Biochemist: What is the target, and where does the binder sit?

Structural biologist: It is a DUF3783 domain-containing protein from Coprococcus eutactus, possibly just one domain of it. The site spans two helices, the strand between them and the C-terminal tail. All structures and binding outcomes here are predictions, not measurements.

Biochemist: The target sequence is: MMYRQKTMVCEDDSCMKKIFAMNLPADKETVVKEICGVLGAVYERIDSGCGMVKVSDILDGVEYTGATGLKESDSRKLNMEMVVFAGISSRELDIFLDRYRKSGVAPIALKSVATDTNRTWTVEKLYSELAKEYLFYKMHGRK

The starting 73-residue minibinder is: MSYRIKAYVPPDLLPKVPGRGEIISHPRDVRRIPGKEYEAVFMVIYEVESEEEKEEIIRILRERLGLEVEEEQ

Predicted starting complex, target first:
Amino acid sequence: MMYRQKTMVCEDDSCMKKIFAMNLPADKETVVKEICGVLGAVYERIDSGCGMVKVSDILDGVEYTGATGLKESDSRKLNMEMVVFAGISSRELDIFLDRYRKSGVAPIALKSVATDTNRTWTVEKLYSELAKEYLFYKMHGRK
Amino acid sequence: MSYRIKAYVPPDLLPKVPGRGEIISHPRDVRRIPGKEYEAVFMVIYEVESEEEKEEIIRILRERLGLEVEEEQ
Repeated sequence: MMYRQKTMVCEDDSCMKKIFAMNLPADKETVVKEICGVLGAVYERIDSGCGMVKVSDILDGVEYTGATGLKESDSRKLNMEMVVFAGISSRELDIFLDRYRKSGVAPIALKSVATDTNRTWTVEKLYSELAKEYLFYKMHGRK
Repeated sequence: MSYRIKAYVPPDLLPKVPGRGEIISHPRDVRRIPGKEYEAVFMVIYEVESEEEKEEIIRILRERLGLEVEEEQ
């Protein structure tokens, strides 16, 4: 989305600054919401039972309030903390990271930028890819 | 005082970079990986508090691994 961040001349929801998250404990969620306020980004919490919801639906504000019809993945446990950044610039991501670090709470495990590629995925596919990447780095990025 | 170092790391180099970083997944649509719909790139971010640690990390990333590195703060 940083690549796709359009200026105020954009015509639709694809220009919206949004940060969505799943499984954040209260202390981390509070910090994320505060930073969203600073950035002018919409914050949205995604229930862990919404694995079949498409990333694009979240980003475009498509109604999934009847998420009960989209809860076919309730049997899957998506337990790791996840945050996704959409429509923010590289500088705004830096502001997020700096303010989050200075808050003193522990890092969020799974972090992703929303892109044209992963916006076509379901939440559970995104989660699965991020978890695999995170564990790979933690195992092999050792000094 | 703290320093931020960012590197865009392809998957095959992840084992070579310092492990104390924080990763952010950044998939891109590319056709340079035959048979794949995207290229996986990891933005790896290091927050360090000494200039000595900063220079060590940059040396590994830039000089040993040839990676594109951005310095901030």

Is the Ser25Ala variant predicted to be less sticky toward the target?

Structural biologist: No, about equally sticky. Binder residue 25, in the second strand, pairs its backbone with target Lys111 and Val113. Alanine keeps that pairing, loses serine's hydrogen bond to target Glu133 and gains packing on Leu130, so the hydroxyl seems dispensable. The starting design remains the current lead.

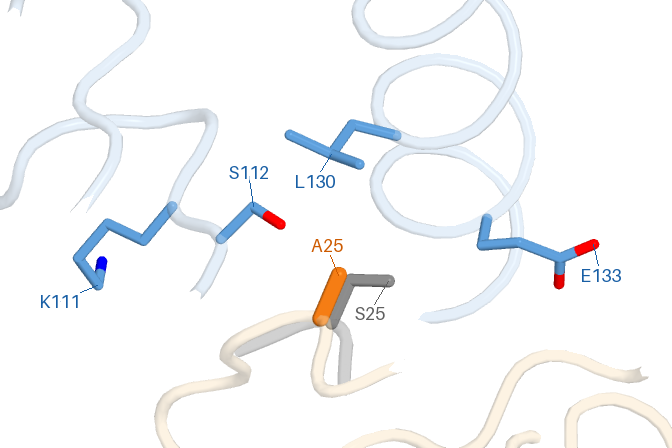
Ser25Ala near target Lys111, Ser112, Leu130 and Glu133, with the old side chain gray, the new one orange and target residues blue. Dashes in these pictures mark polar contacts in a single prediction; only those that persist from model to model count as bonds in the text.

Biochemist: Would I regret ordering Glu22Arg/Ile24Phe/Phe42Tyr?

Structural biologist: Probably; predicted binding is far worse, with no reliable pose. In the current lead, Glu22 forms a salt bridge with target Lys111, Ile24 nestles against Leu93 and Leu97, and Phe42 touches Glu133. Charge reversal or crowding could be responsible, but the mutations can't be separated.

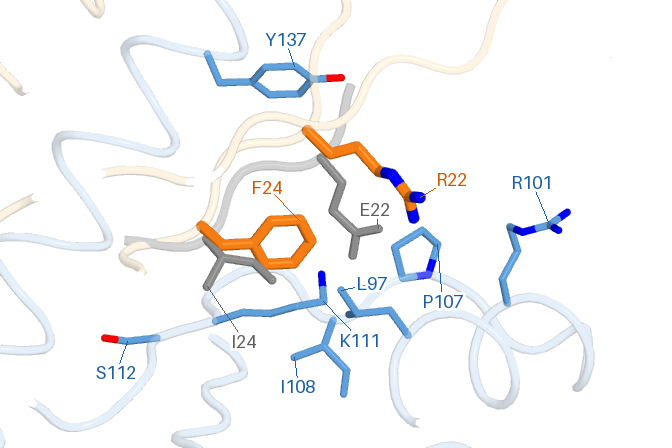
Ile24Phe and Glu22Arg, with target Leu97, Arg101, Lys111 and Tyr137.

Biochemist: Is Glu22Ala expected to enhance or reduce affinity?

Structural biologist: It is expected to reduce it sharply, and the binder can't be placed with confidence. This mutation stands alone, so Glu22 matters, probably because its carboxylate complements target Lys111 right beside the strand pairing.

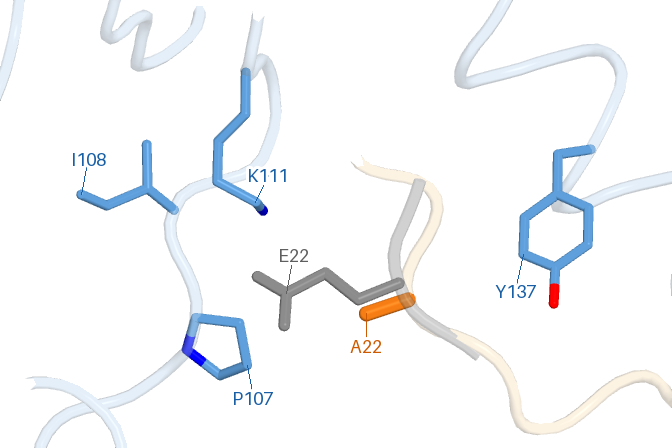
Glu22Ala laid onto the earlier pose, with target Pro107, Ile108, Lys111 and Tyr137.

Biochemist: Does Arg4Glu outperform the current lead?

Structural biologist: No, it is predicted to underperform. Arg4, in the binder's first strand, hydrogen-bonds to the backbone of target Asp94. Glutamate trades that for a salt bridge with Arg101, but target Asp94 and Asp98 may make this an uncomfortable neighborhood for an acid.

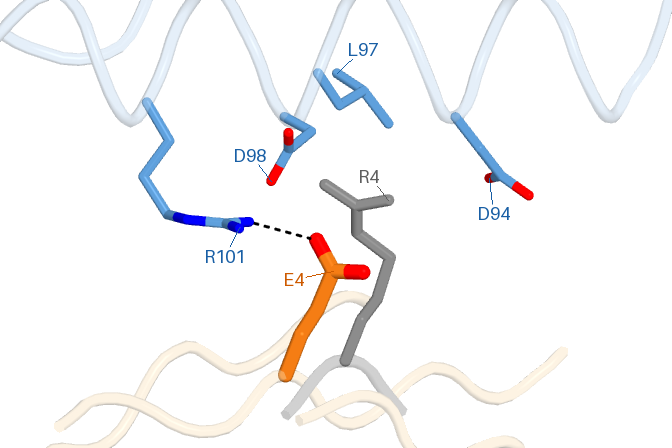
Arg4Glu, with target Asp94, Leu97, Asp98 and Arg101.

Biochemist: Does Pro15His/Ile24Val/Ala40Ser make the binder less sticky?

Structural biologist: No, stickier in the prediction, and it becomes the current lead. His15, in the first helix, keeps proline's contact with target Phe136 but not His140. Val24 still meets target Leu97, Lys111 and Ser112 but no longer reaches Leu93. Loop residue 40 has no stable contact either way. Binder Ile23 gains packing on target Tyr134, hinting at a better fit, though no mutation can take sole credit.

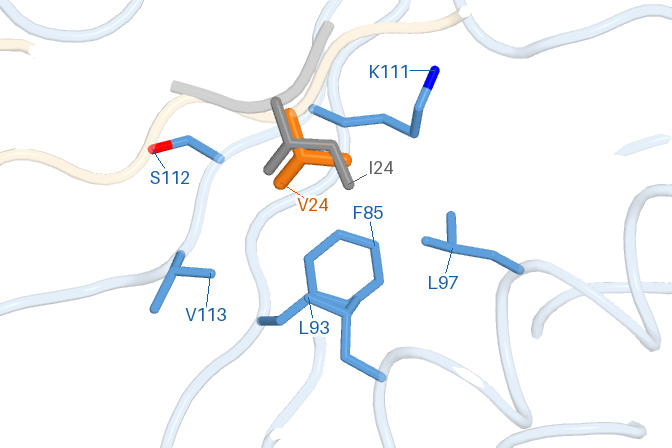
Ile24Val, with target Phe85, Leu93, Leu97, Lys111 and Ser112.

Biochemist: Is Glu37Tyr an order I'd regret?

Structural biologist: No, it improves predicted binding and is carried forward. Neither side chain at this fourth-strand position consistently touches the target. Elsewhere, binder Arg4 gains packing on target Asp98 and Glu22 stops packing on Lys111, but the contacts don't really explain the gain.

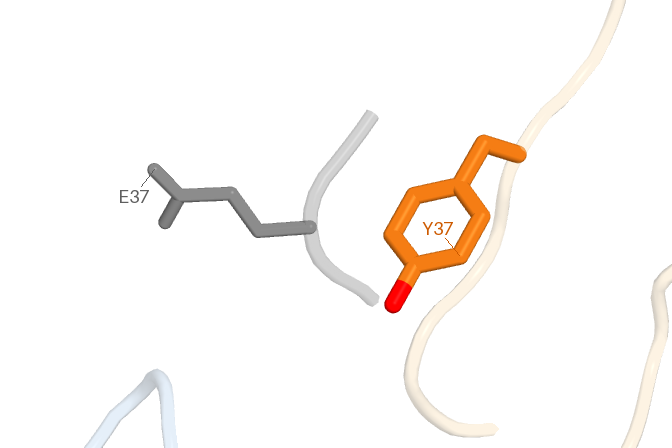
Glu37Tyr, with the old binder laid onto the new pose and no target residue close enough to draw.

Biochemist: Should Glu39Arg/Glu47Ala/Ile60Phe raise or lower affinity?

Structural biologist: It is expected to lower it. The binder loses the hydrogen bond from loop residue Glu39 to target Thr117, and the salt bridge from fifth-strand Glu47 to Arg101. Phe60, in the second helix, leans on target Arg142 as isoleucine does. The lost polar contacts are the likelier cause.

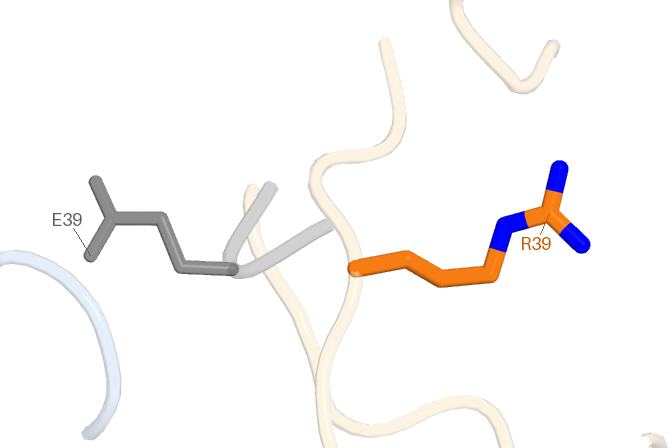
Glu39Arg, with the old binder laid onto the new pose and no target residue within drawing range.

Biochemist: Does Leu14Arg/His15Ser/Met43Glu beat the current lead?

Structural biologist: No, its predicted binding is weaker. Arg14 gains a salt bridge with target Glu133 and touches Phe136, but gives up leucine's packing on Tyr137. Ser15 keeps histidine's neighbors. Glu43 replaces methionine's contact with target Leu93 with a negative charge near Asp94. Repulsion and lost hydrophobic contact may outweigh the new bridge.

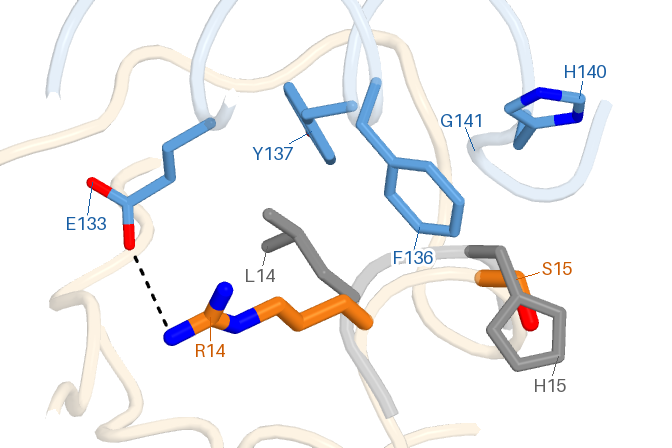
His15Ser and Leu14Arg, with target Glu133, Phe136, Tyr137 and His140.

Biochemist: Is the binder less sticky with Leu14Ile/Val17Lys/Tyr46Glu?

Structural biologist: Yes, far less by prediction, and its placement is uncertain. In the current lead, Leu14 rests on target Tyr137, Tyr46 grazes it, and the backbone of loop residue Val17 bonds to that of Arg142. New charges might disrupt this region or the binder's fold, but that is conjecture.

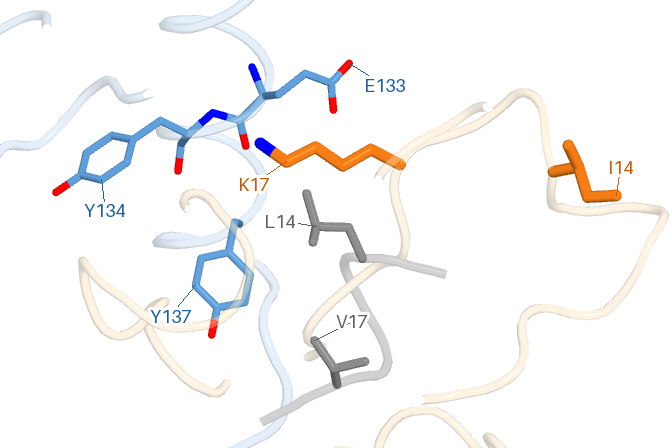
Val17Lys and Leu14Ile laid onto the earlier pose, with target Glu133, Tyr134 and Tyr137.

Biochemist: Would I be sorry to order Lys16Ile/Gly19Thr/Ser25Gly?

Structural biologist: Probably; modelled binding is much worse, and the pose moves. Ile16 loses lysine's faint contact with target Arg142. Thr19 reaches target Tyr137 and Gly141, but binder residues 17 and 19 both lose their backbone bonds to Arg142. Gly25 keeps the strand pairing without packing on target Ser112. A looser hold on the tail or a floppier strand could each contribute.

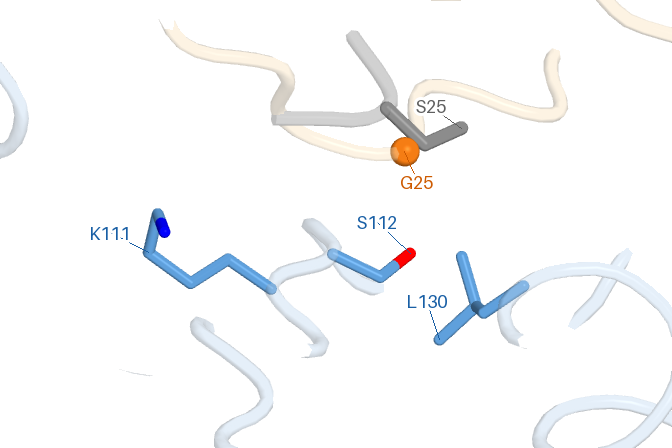
Ser25Gly, with target Lys111, Ser112 and Leu130.

Biochemist: Is His15Pro/Val17Ile/Val24Ile affinity-enhancing or affinity-reducing?

Structural biologist: It is expected to be strongly reducing. Positions 15 and 24 revert to their starting residues with unchanged partners. Ile17 packs on target Tyr137 but loses valine's backbone bond to Arg142. Binder Ile60 also leaves Arg142, and Arg4 switches from target Asp98 to Asp94. Again, releasing the tail may be costly.

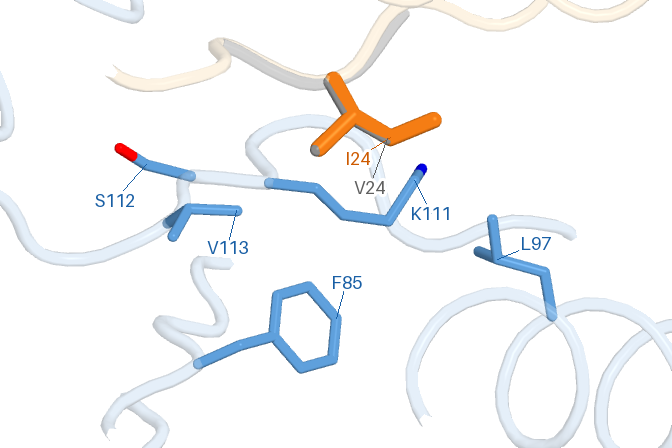
Val24Ile, with target Phe85, Leu97, Lys111 and Ser112.

Biochemist: Does Glu22Lys/Glu39Ser/Phe42Thr bind better than the current lead?

Structural biologist: No, it is predicted to fall far short, without a trustworthy pose. The mutations remove side chains that touch target Pro107, Thr117 and Glu133, respectively. Lysine near target Lys111 is a natural suspect, since removing Glu22 alone is already so damaging.

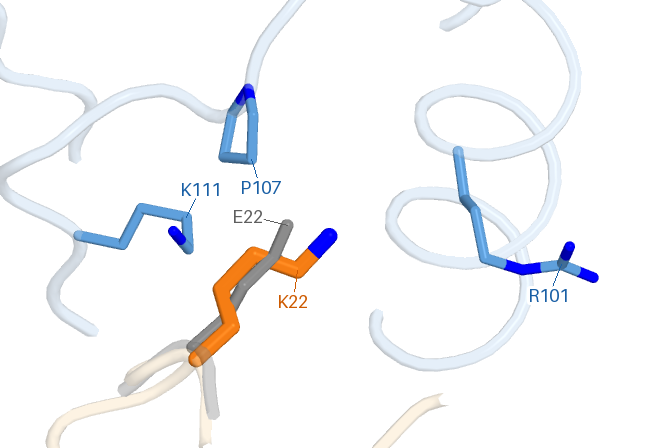
Glu22Lys laid onto the earlier pose, with target Arg101, Pro107 and Lys111.

Biochemist: Does His26Tyr/Phe42Ile/Arg64Glu cost any stickiness?

Structural biologist: No, it is modelled as stickier and becomes the current lead. Tyr26 keeps histidine's contact with target Val113, and Ile42 keeps phenylalanine's with Glu133. The clearest change is in the binder's second helix, where Arg64 faces the like-charged target Arg142 and Glu64 forms a salt bridge with it. That plausibly helps, though it isn't tested alone.

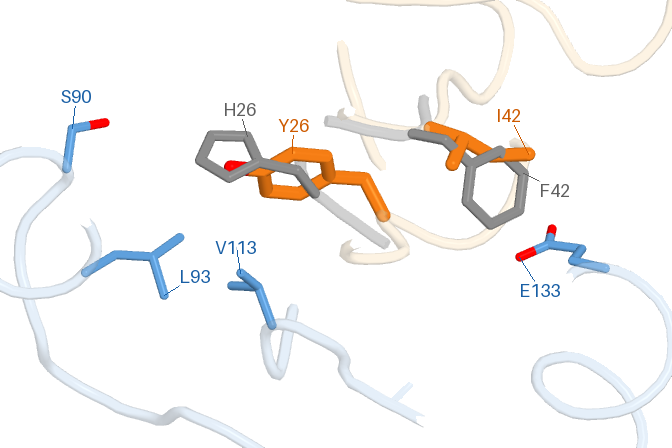
His26Tyr and Phe42Ile, with target Ser90, Leu93, Val113 and Glu133.

Biochemist: Would ordering Val24His/Ile45Leu/Glu72Asn be a regret?

Structural biologist: Probably; computed binding drops steeply. His24 still touches target Leu97 and Lys111 but loses Ser112, while Leu45, in the fifth strand, loses isoleucine's contact with Leu97. Asn72 removes a negative charge near target Asp94, which apparently can't make up for disturbing the hydrophobic patch.

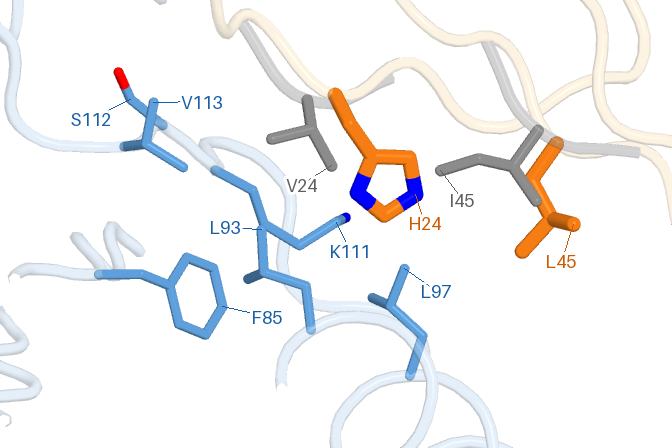
Val24His and Ile45Leu, with target Phe85, Leu93, Leu97 and Ser112.

Biochemist: Which way is Gly19Asn/Pro27Arg/Glu72Leu expected to move affinity?

Structural biologist: It is expected to enhance it, and this variant becomes the current lead. Asn19 keeps glycine's backbone bond to target Arg142, hydrogen-bonds with Lys138 and packs against Tyr137, Gly141 and Arg142. In the loop after the pairing strand, Arg27 rests on target Thr115, where proline only brushes the surface. Leu72 removes the acid near target Asp94. Any of these could contribute.

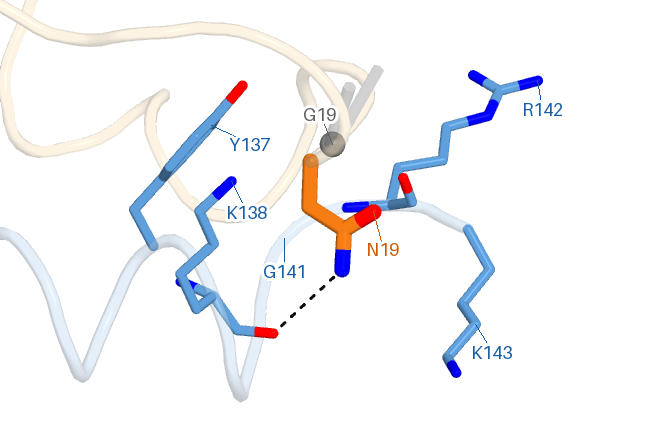
Gly19Asn, with target Tyr137, Lys138, Gly141 and Arg142.

Biochemist: Does Asn19Gly/Arg27Pro/Glu64Arg outperform the current lead?

Structural biologist: No, it underperforms in the prediction. Gly19 retains only the backbone bond to target Arg142, Pro27 trades target Thr115 for Asn118 and Trp121, and Arg64 turns the salt bridge with Arg142 back into repulsion. This supports the reverted residues as a group.

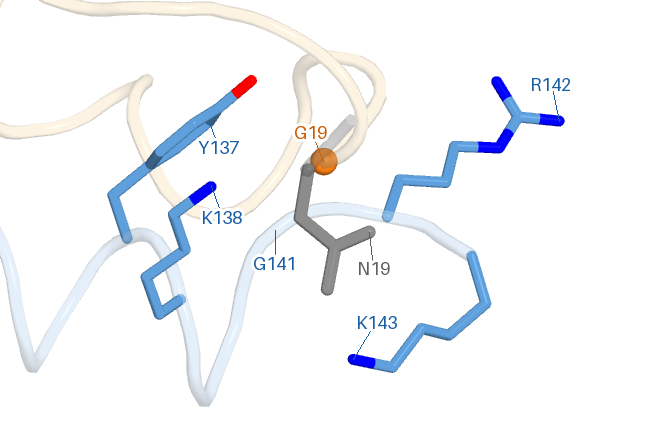
Asn19Gly, with target Tyr137, Lys138, Gly141 and Arg142.

Biochemist: Which design is best overall?

Structural biologist: The one carrying Pro15His/Gly19Asn/Ile24Val/His26Tyr/Pro27Arg/Glu37Tyr/Ala40Ser/Phe42Ile/Arg64Glu/Glu72Leu. Its interface is confidently modelled, and its predicted binding is far better than the starting design's.

Its sequence is: MSYRIKAYVPPDLLHKVPNRGEIVSYRRDVRRIPGKYYESVIMVIYEVESEEEKEEIIRILREELGLEVEELQ

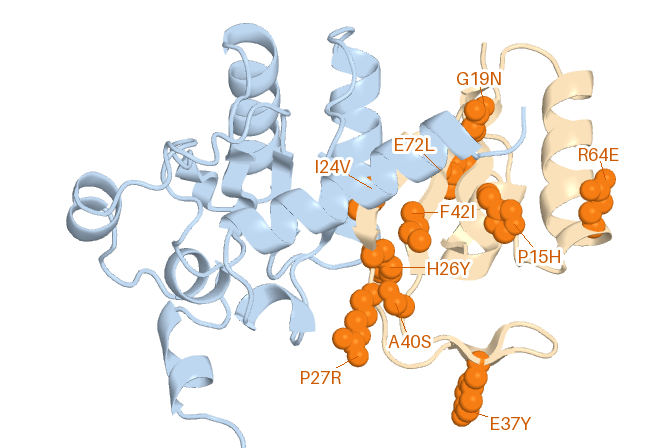
The final complex, with the target pale blue, the binder pale orange and side chains that differ from the start as orange spheres.

Biochemist: So what does this target want from a binder?

Structural biologist: The predictions favor a strand that pairs with target Lys111 and Val113, with glutamate at binder position 22 and serine or alanine at 25. Compact Val24, along with Tyr26, Met43 and Ile45, covers the target's Leu93 and Leu97 patch, while binder Leu14, His15 and Ile23 meet the aromatic surface of Tyr134, Phe136 and Tyr137.

They also favor holding the target's tail through backbone bonds from binder Val17 and Asn19, and matching charges: binder Arg4 to target Asp98, Glu47 to Arg101 and Glu64 to Arg142. Tyr37 helps for reasons the contacts don't show.

They disfavor losing Glu22 or putting an acid at position 4. More tentatively, since these mutations come in groups, they argue against rings at 24, an acid at 43, a positive charge at 64 and changes that release target Arg142.